The surface this nanobody covers is made of helices and loops, and it mixes charged side chains with aromatic rings and exposed backbone. It belongs to a Spo0A C-terminal domain-containing protein from a Clostridiaceae bacterium. All structures and outcomes here are computed, with each sequence change judged from a model of the complex and none measured.

Target sequence: METRNREGLILIYACEFGLSLYKGTKYIRLILKHYMENGDFESAAGCKRAVSAAAKEAGIDTGNLKRGVLYSLRKNWAYGSAAAWKHYTGWEGAELPDKDAAIRLLCENYPAFEEKYTNGARIPSPWG

Starting nanobody: QVQLVESGGGLVQPGGSLRLSCVASGFTLSQSQVNWFRQAPGKEREFVAGVYRSSTPGYYADSVKGRFTVSRDDAKNTVYLQMNSLKPEDTGVYYCKRYDRDSSEYLWGQGTQVTVSS

Folding the sequences together gives this model.
């Protein structure tokens, strides 16, 4: 199965937010990897533990990890990722969410993305 | 029949407080992501705040951060918006909207009027 496919699905998910070529993509991929490994999808603690584990794996503190993610997200917001945010996370604010909200929204909405893709469903593009 | 019903709106002076309720019937709100929106006369509807699928704290538009707090009470099948330090620019009809990423369906409430005026 399945872990090979998860890494690819995480990359596809990150690419929907325009993150394929940015340093924040590395960090968000680590966060989502650890989020899926800890399996705590129904509490705020799951995302927090995933951030801590991702920072440890990357060899940096959680503040630097979050700043790297925010920088990449901010760059892509200006280029039209708002539609992806609405489509995949339900965020409908006019501006990028703050870094903690952004990371938590990405984490909490990723399992449904993976489930739809794994069940053979075509994942709709928010751009058409 | 499923629905969301907002209540708790009213007229309040600047600096005052109101608590809005969004009550679900016909389905369970637990584990649902719920957003609050508002619409002033002649303006487009805008996002205000939302409740994560898991629990609090919520997420907020910059214009209300620090003044508004979302919460939920699953036993009452209700999401709340606590609005403090209200300003005239907070005037509008407030709506709750259930986001369901597992289906393509959104569910809107009917709205409750909030007026902040001296």

Residues are numbered sequentially along each chain, without an antibody numbering scheme. At the start, the binder's CDR2 lies against the target's helix at Arg104, Leu105 and Glu108. CDR1, CDR3 and the framework meet the target's stretch from His87 to Gly93. Each design is made from the best design so far and compared with it.

## Position 59

The binder's Tyr59 rests against the target's Trp91 and Leu105. Does Tyr59Phe, which removes only a hydroxyl, matter?

Predicted affinity falls, and the replacement is dropped. The model cannot place this binder reliably, so there are no new contacts to explain the loss.

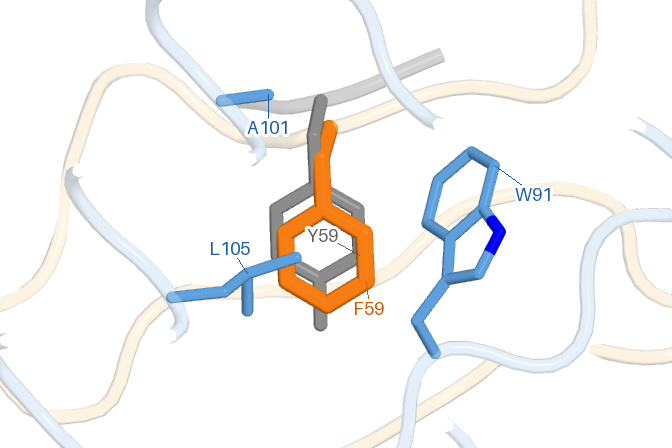
Tyr59Phe beside the target's Trp91, Ala101 and Leu105, with the old side chain gray, the new one orange and target residues blue. Only one of the repeated predictions is pictured each time, with dashes for its possible hydrogen bonds; the text counts only contacts that most of the models share.

## Position 55

The binder's Ser55 hydrogen-bonds through its backbone to the target's Arg104. What does a negative charge do here, in Ser55Asp?

It is predicted to improve binding and is carried forward. Asp55 forms a salt bridge with Arg104, and this pairing of opposite charges probably outweighs the hydrogen bonds lost elsewhere.

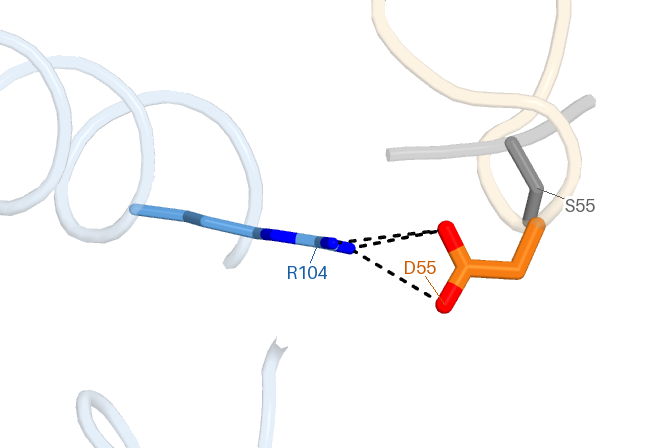
Ser55Asp and the target's Arg104, with the old binder laid onto the new pose.

## Positions 99 and 102

In CDR3, Tyr99 lies along the target's His87 to Gly90, hydrogen-bonding to the backbone of His87 and Tyr88. The backbone of the binder's Asp102 bonds to the target's Lys116. How does Tyr99Trp + Asp102Pro fare?

Predicted affinity rises, and both replacements stay. Trp99 covers the target's Tyr88, Thr89 and Gly90, while Pro102 only grazes its Ala112. A broader ring or a stiffer loop could be responsible, but this design cannot separate them.

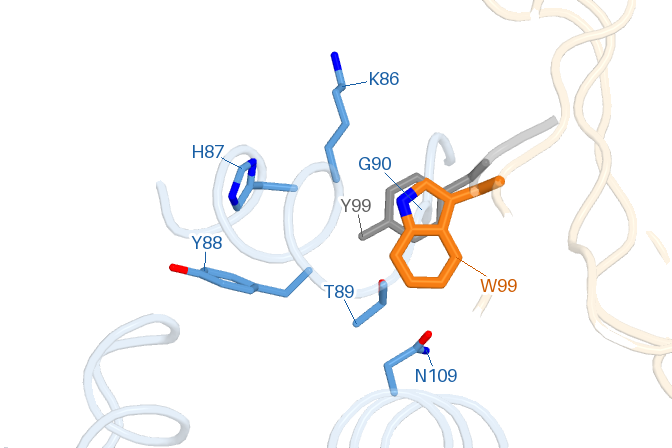
Tyr99Trp with the target's Lys86 to Gly90 and Asn109.

## Positions 53 and 101

The binder's Arg53 makes salt bridges with the target's Glu42 and Glu108, close to the like charge of Arg104. The binder's Arg101 leans on the target's Asn109. What follows from Arg53Lys + Arg101Trp?

The pair is expected to reduce affinity sharply and is discarded. No dependable arrangement of the complex emerges, leaving it unclear which replacement is at fault.

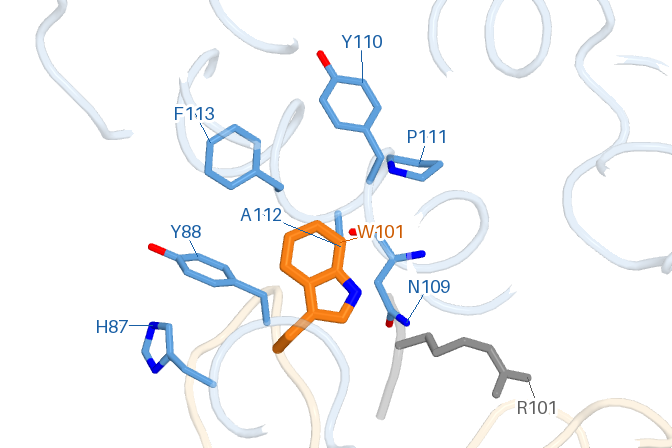
Arg101Trp laid onto the earlier pose, near the target's His87, Tyr88 and Asn109 to Phe113.

## Position 52

The binder's Tyr52 lies across the target's Arg104, Leu105 and Glu108, and hydrogen-bonds to Glu108. Can a flexible chain do the ring's job, in Tyr52Met?

The replacement is predicted to impair binding, so tyrosine stays. Met52 reaches the same residues but makes no hydrogen bond, and it may cover the helix less well than a flat ring.

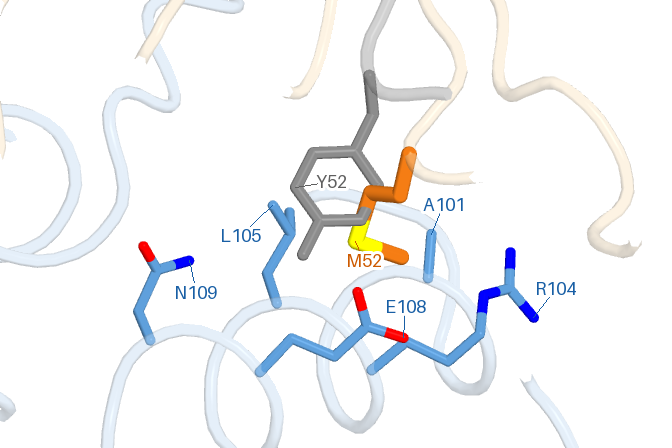
Tyr52Met against the target's Arg104, Leu105 and Glu108.

## Position 101

What does Arg101Trp do alone, replacing the binder arginine that touches the target's Asn109?

Predicted affinity falls, and the design is set aside. Trp101 merely brushes the target's Asn109 and Ala112, and the binder's Arg53 loses its salt bridge to Glu42. The ring seems to find no good seat in this pose. The milder loss than with Arg53Lys suggests that the lysine did harm of its own.

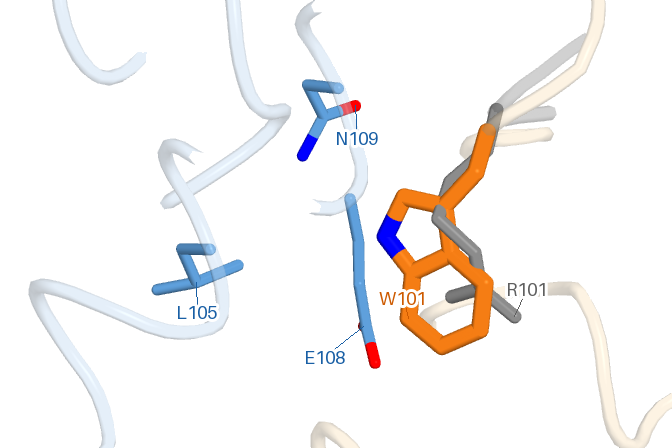
Arg101Trp near the target's Leu105, Glu108 and Asn109.

## Positions 57 and 101

The binder's Pro57 has no lasting contact with the target, and its Arg101 still touches the target's Asn109. What happens with Pro57Ser + Arg101Trp?

Together they are expected to enhance affinity, and this becomes the best design so far. The binder shifts, Ser57 hydrogen-bonds to the target's Arg104, and Trp101 settles against the target's Tyr88, Ala112, Phe113, Lys116 and Tyr117. Since tryptophan alone was unfavorable, serine may permit a pose in which the ring fits, though it is never tested by itself.

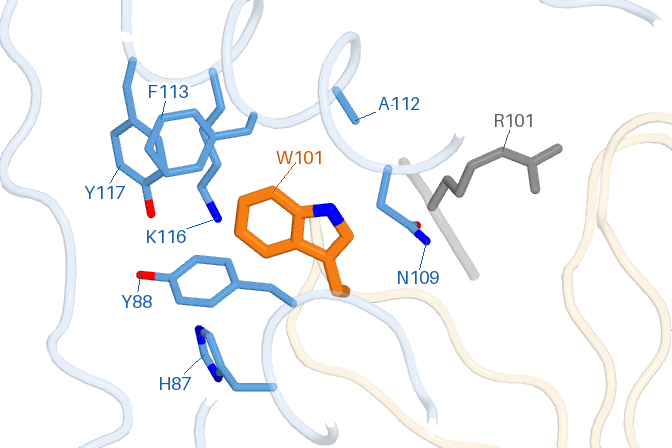
Arg101Trp among the target's Tyr88, Ala112, Phe113, Lys116 and Tyr117, with the old binder laid onto the new pose.

## Positions 35 and 57

The binder's Asn35 hydrogen-bonds to the backbone of the target's Gly90, and its Ser57 to the target's Arg104. Does Asn35Leu + Ser57Asp suit these partners?

Predicted affinity falls steeply, and neither replacement is kept. The model gives no trustworthy placement. Leucine cannot make asparagine's side-chain hydrogen bond, and Asp57 might repel the binder's nearby Asp55, but either explanation is conjecture.

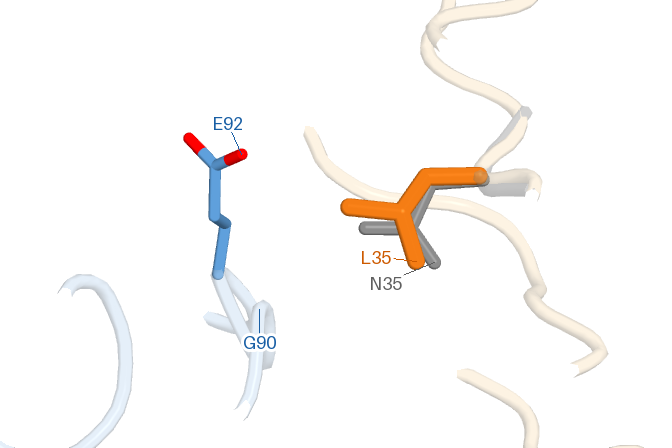
Asn35Leu laid onto the earlier pose, beside the target's Gly90 and Glu92.

## Positions 54 and 59

The binder's Ser54 sits against the target's Glu42 and Ser43 and hydrogen-bonds to Arg104 and Glu108. Its Tyr59 still meets the target's Trp91 and Leu105. What comes of Ser54Arg + Tyr59Phe?

Predicted affinity is essentially unchanged, and the pair is not adopted. Arg54 trades serine's contacts for a hydrogen bond to the backbone of the target's Phe41, while Phe59 keeps the ring contacts. The hydroxyl at 59 thus seems dispensable in this setting, unless the arginine offsets its loss.

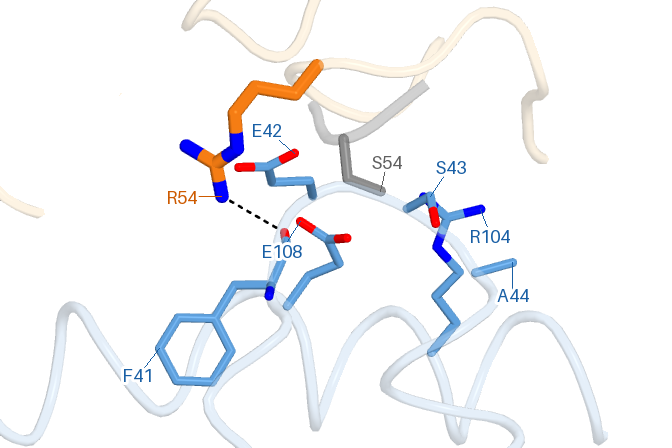
Ser54Arg with the target's Phe41 to Ala44, Arg104 and Glu108.

## Positions 52 and 55

The binder's Tyr52 covers the target's Arg104, Leu105 and Glu108, and its Asp55 pairs with Arg104. Can Tyr52His + Asp55Gln fill these roles?

This design is predicted to impair binding severely and is dropped. The binder moves, His52 retains contact only with Glu108, and Gln55 has no stable partner. Losing both ring coverage and a charge pair probably loosens the hold of CDR2 on the helix.

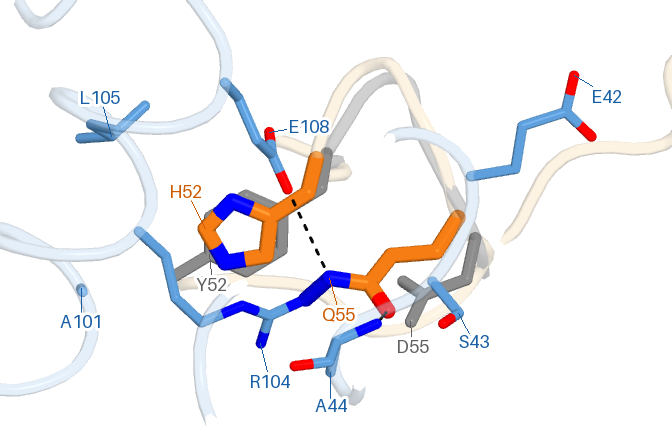
Tyr52His + Asp55Gln near the target's Glu42, Arg104, Leu105 and Glu108.

## Position 33

The binder's Gln33 hydrogen-bonds to the backbone of the target's Thr89. How does a nonpolar side chain compare, in Gln33Ile?

It is expected to reduce affinity, so glutamine remains. Ile33 touches the target's Thr89 and Gly90 without the hydrogen bond, and the binder's Trp99 loses its packing against Tyr88, Thr89 and Gly90. The branched side chain may disturb the neighboring ring.

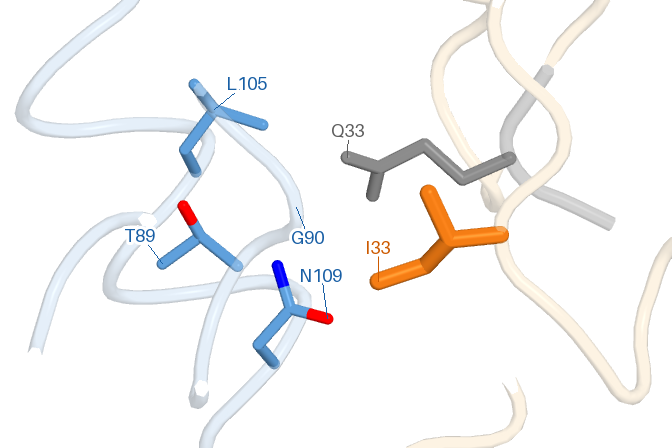
Gln33Ile beside the target's Thr89 and Gly90.

## Positions 57 and 104

The binder's Ser57 bonds to the target's Arg104, while the binder's own Ser104 just reaches the target's Lys116. Does Ser57Asn + Ser104Asp make a difference?

Predicted affinity holds about level, and both serines stay. Asn57 only skims Arg104, and Asp104 makes no lasting contact. The hydrogen bond at 57 therefore appears to matter little in itself.

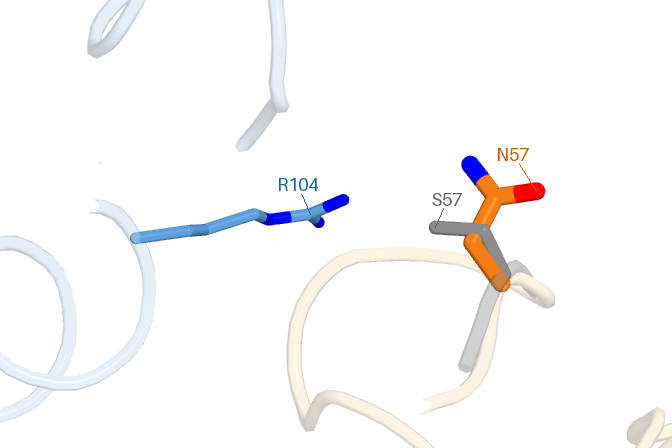
Ser57Asn and the target's Arg104.

## Position 31

In CDR1, Gln31 makes only glancing contact with the target's Glu42. What is the effect of Gln31Arg?

Predicted affinity rises, and the replacement is carried forward. Arg31 forms a salt bridge with Glu42 while the other contacts hold. Its length and positive charge probably turn a marginal contact into a useful one.

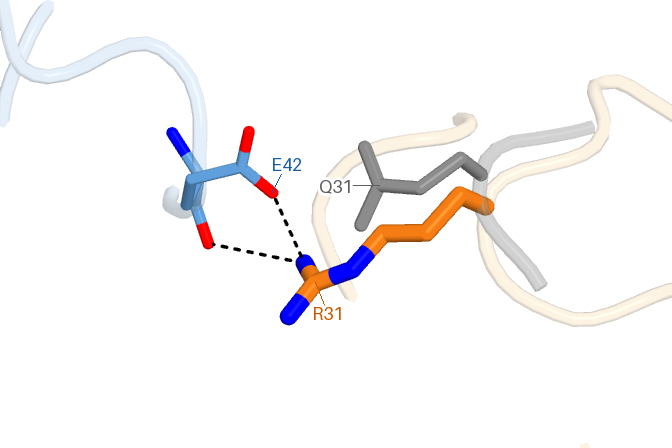
Gln31Arg and the target's Glu42.

## Positions 33 and 52

The binder's Gln33 bonds to the backbone of the target's Thr89, and its Tyr52 covers the target's Arg104, Leu105 and Glu108. How do Gln33Ile + Tyr52Met behave together?

The combination is expected to reduce affinity greatly and is rejected. Ile33 touches Thr89 and Gly90, and Met52 adds the target's Ala101 to its neighbors, but the binder's Trp99 again loses its packing along Tyr88 to Gly90. The two separate penalties appear to accumulate.

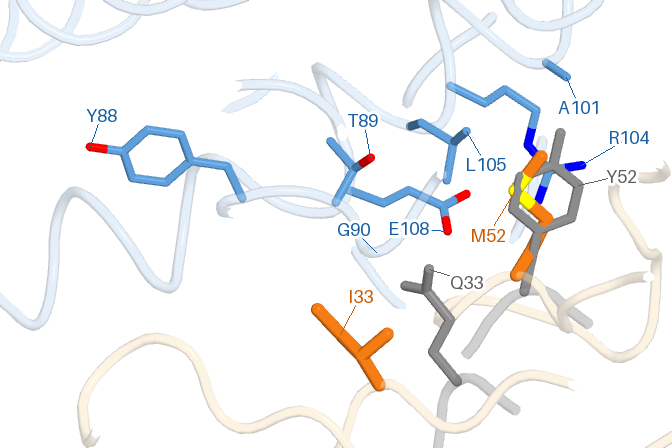
Gln33Ile + Tyr52Met with the target's Tyr88 to Gly90, Ala101, Arg104, Leu105 and Glu108.

## Position 33 with Arg31 present

The binder's Gln33 still bonds to the backbone of the target's Thr89. What does Gln33Ile alone do now that Arg31 is nearby?

It is again predicted to impair binding and is not kept. Ile33 meets Thr89 and Gly90, but the binder's Arg31 parts from Glu42 and its Trp99 from Tyr88. Glutamine may help hold these neighbors in position.

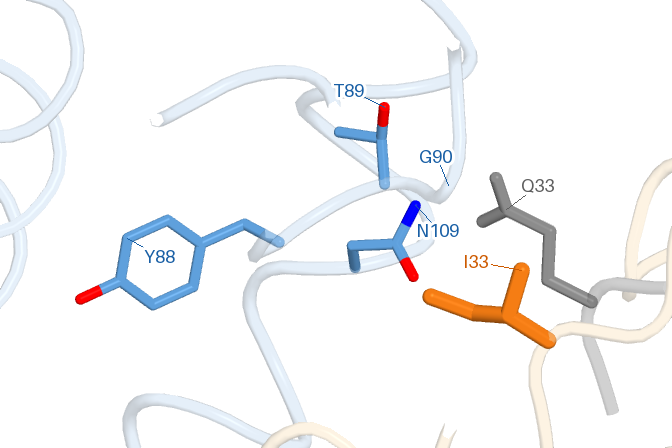
Gln33Ile near the target's Tyr88 to Gly90, with the old binder laid onto the new pose.

## Positions 54 and 106

The binder's Ser54 lies by the target's Glu42 and Ser43 and bonds to Arg104 and Glu108. The binder's Tyr106 has no regular partner on the target. What about Ser54Asp + Tyr106Met?

Predicted affinity falls heavily, and the design is discarded. The model settles on no reliable complex. Asp54 would put a negative charge near Glu42 and Glu108, where neutral serine and positive arginine were accommodated, though Met106 may share the blame.

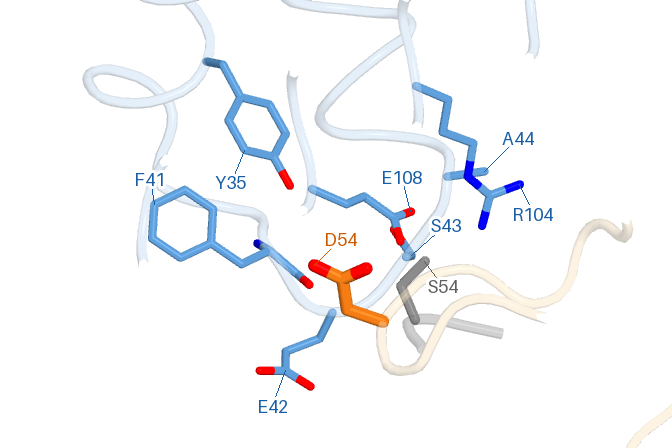
Ser54Asp laid onto the earlier pose, near the target's Glu42, Ser43, Arg104 and Glu108.

## Positions 29 and 33

The binder's Leu29 makes no consistent target contact, while its Gln33 bonds to the backbone of the target's Thr89. How does Leu29Ile + Gln33Ile turn out?

The pair is expected to reduce affinity and is left behind. Ile29 gains no partner, and Ile33 touches Thr89 and Gly90. The binder's Arg31 salt bridge and some Trp99 packing disappear, much as with Gln33Ile alone, making that the likely cause.

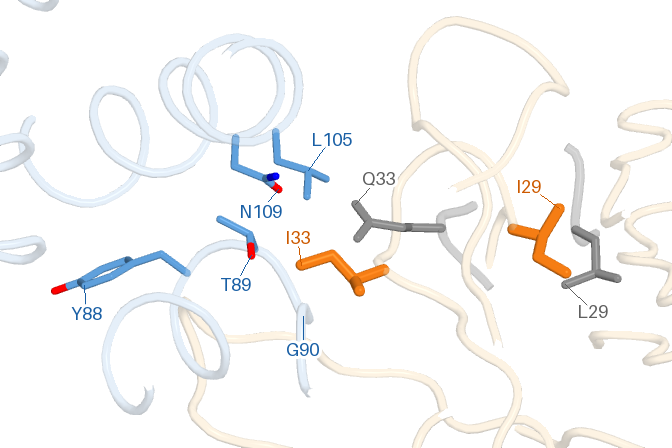
Leu29Ile + Gln33Ile, shown with the target's Tyr88 to Gly90, Leu105 and Asn109.

## Positions 52 and 103

The binder's Tyr52 spans the target's Arg104, Leu105 and Glu108, whereas its Ser103 has no persistent contact. What do the charges in Tyr52Asp + Ser103Lys bring?

They are predicted to impair binding badly and are dropped. No credible pose is found. Aspartate would remove the ring and put a negative charge near Glu108, a plausible cause, although Lys103 is not tested separately.

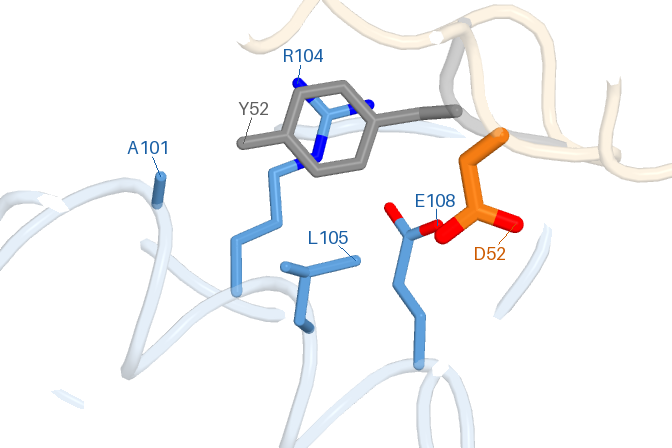
Tyr52Asp laid onto the earlier pose, by the target's Ala101, Arg104, Leu105 and Glu108.

## What the target favors

The best design overall carries Gln31Arg + Ser55Asp + Pro57Ser + Tyr99Trp + Arg101Trp + Asp102Pro. Its predicted affinity is far above that of the start, and its interface is modelled with confidence.

Final nanobody: QVQLVESGGGLVQPGGSLRLSCVASGFTLSRSQVNWFRQAPGKEREFVAGVYRSDTSGYYADSVKGRFTVSRDDAKNTVYLQMNSLKPEDTGVYYCKRWDWPSSEYLWGQGTQVTVSS

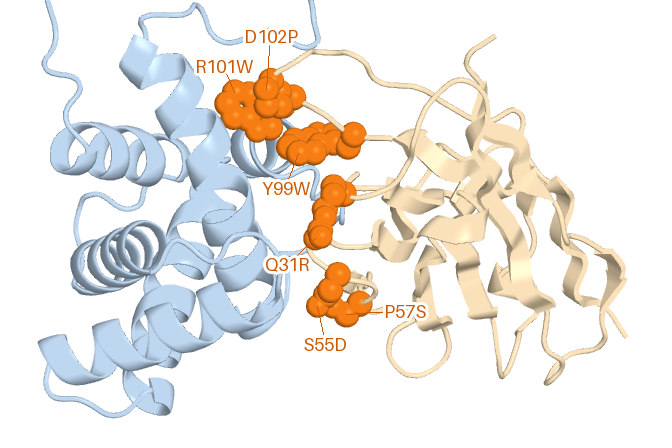
The final complex, with the target pale blue, the binder pale orange and the side chains that differ from the start as orange spheres.

The predictions favor charges matched to individual partners: binder Arg31 for the target's Glu42, and binder Asp55 for its Arg104. They also favor large rings on the binder, with Tyr52 across the target's Arg104 to Glu108 helix, Trp99 along Tyr88 to Gly90, and Trp101 by Tyr88, Ala112 and Phe113. Trp99 was gained only together with Pro102, and Trp101 only with Ser57.

The exposed backbone of the target's Thr89 and Gly90 appears to suit hydrogen-bonding amides at binder positions 33 and 35, with firmer evidence at 33. The binder's Phe37, Phe47, Lys65 and Lys97 also contribute contacts, around the target's Trp91 to Asp98, but were never varied.

The predictions argue against isoleucine at binder position 33 and against giving up tyrosine at 52. More tentatively, since these came in pairs, they disfavor leucine at 35, lysine at 53, and aspartate at 54 or 57. Negative charge in CDR2 seems to help only when placed precisely, at the target's Arg104 and clear of its glutamates.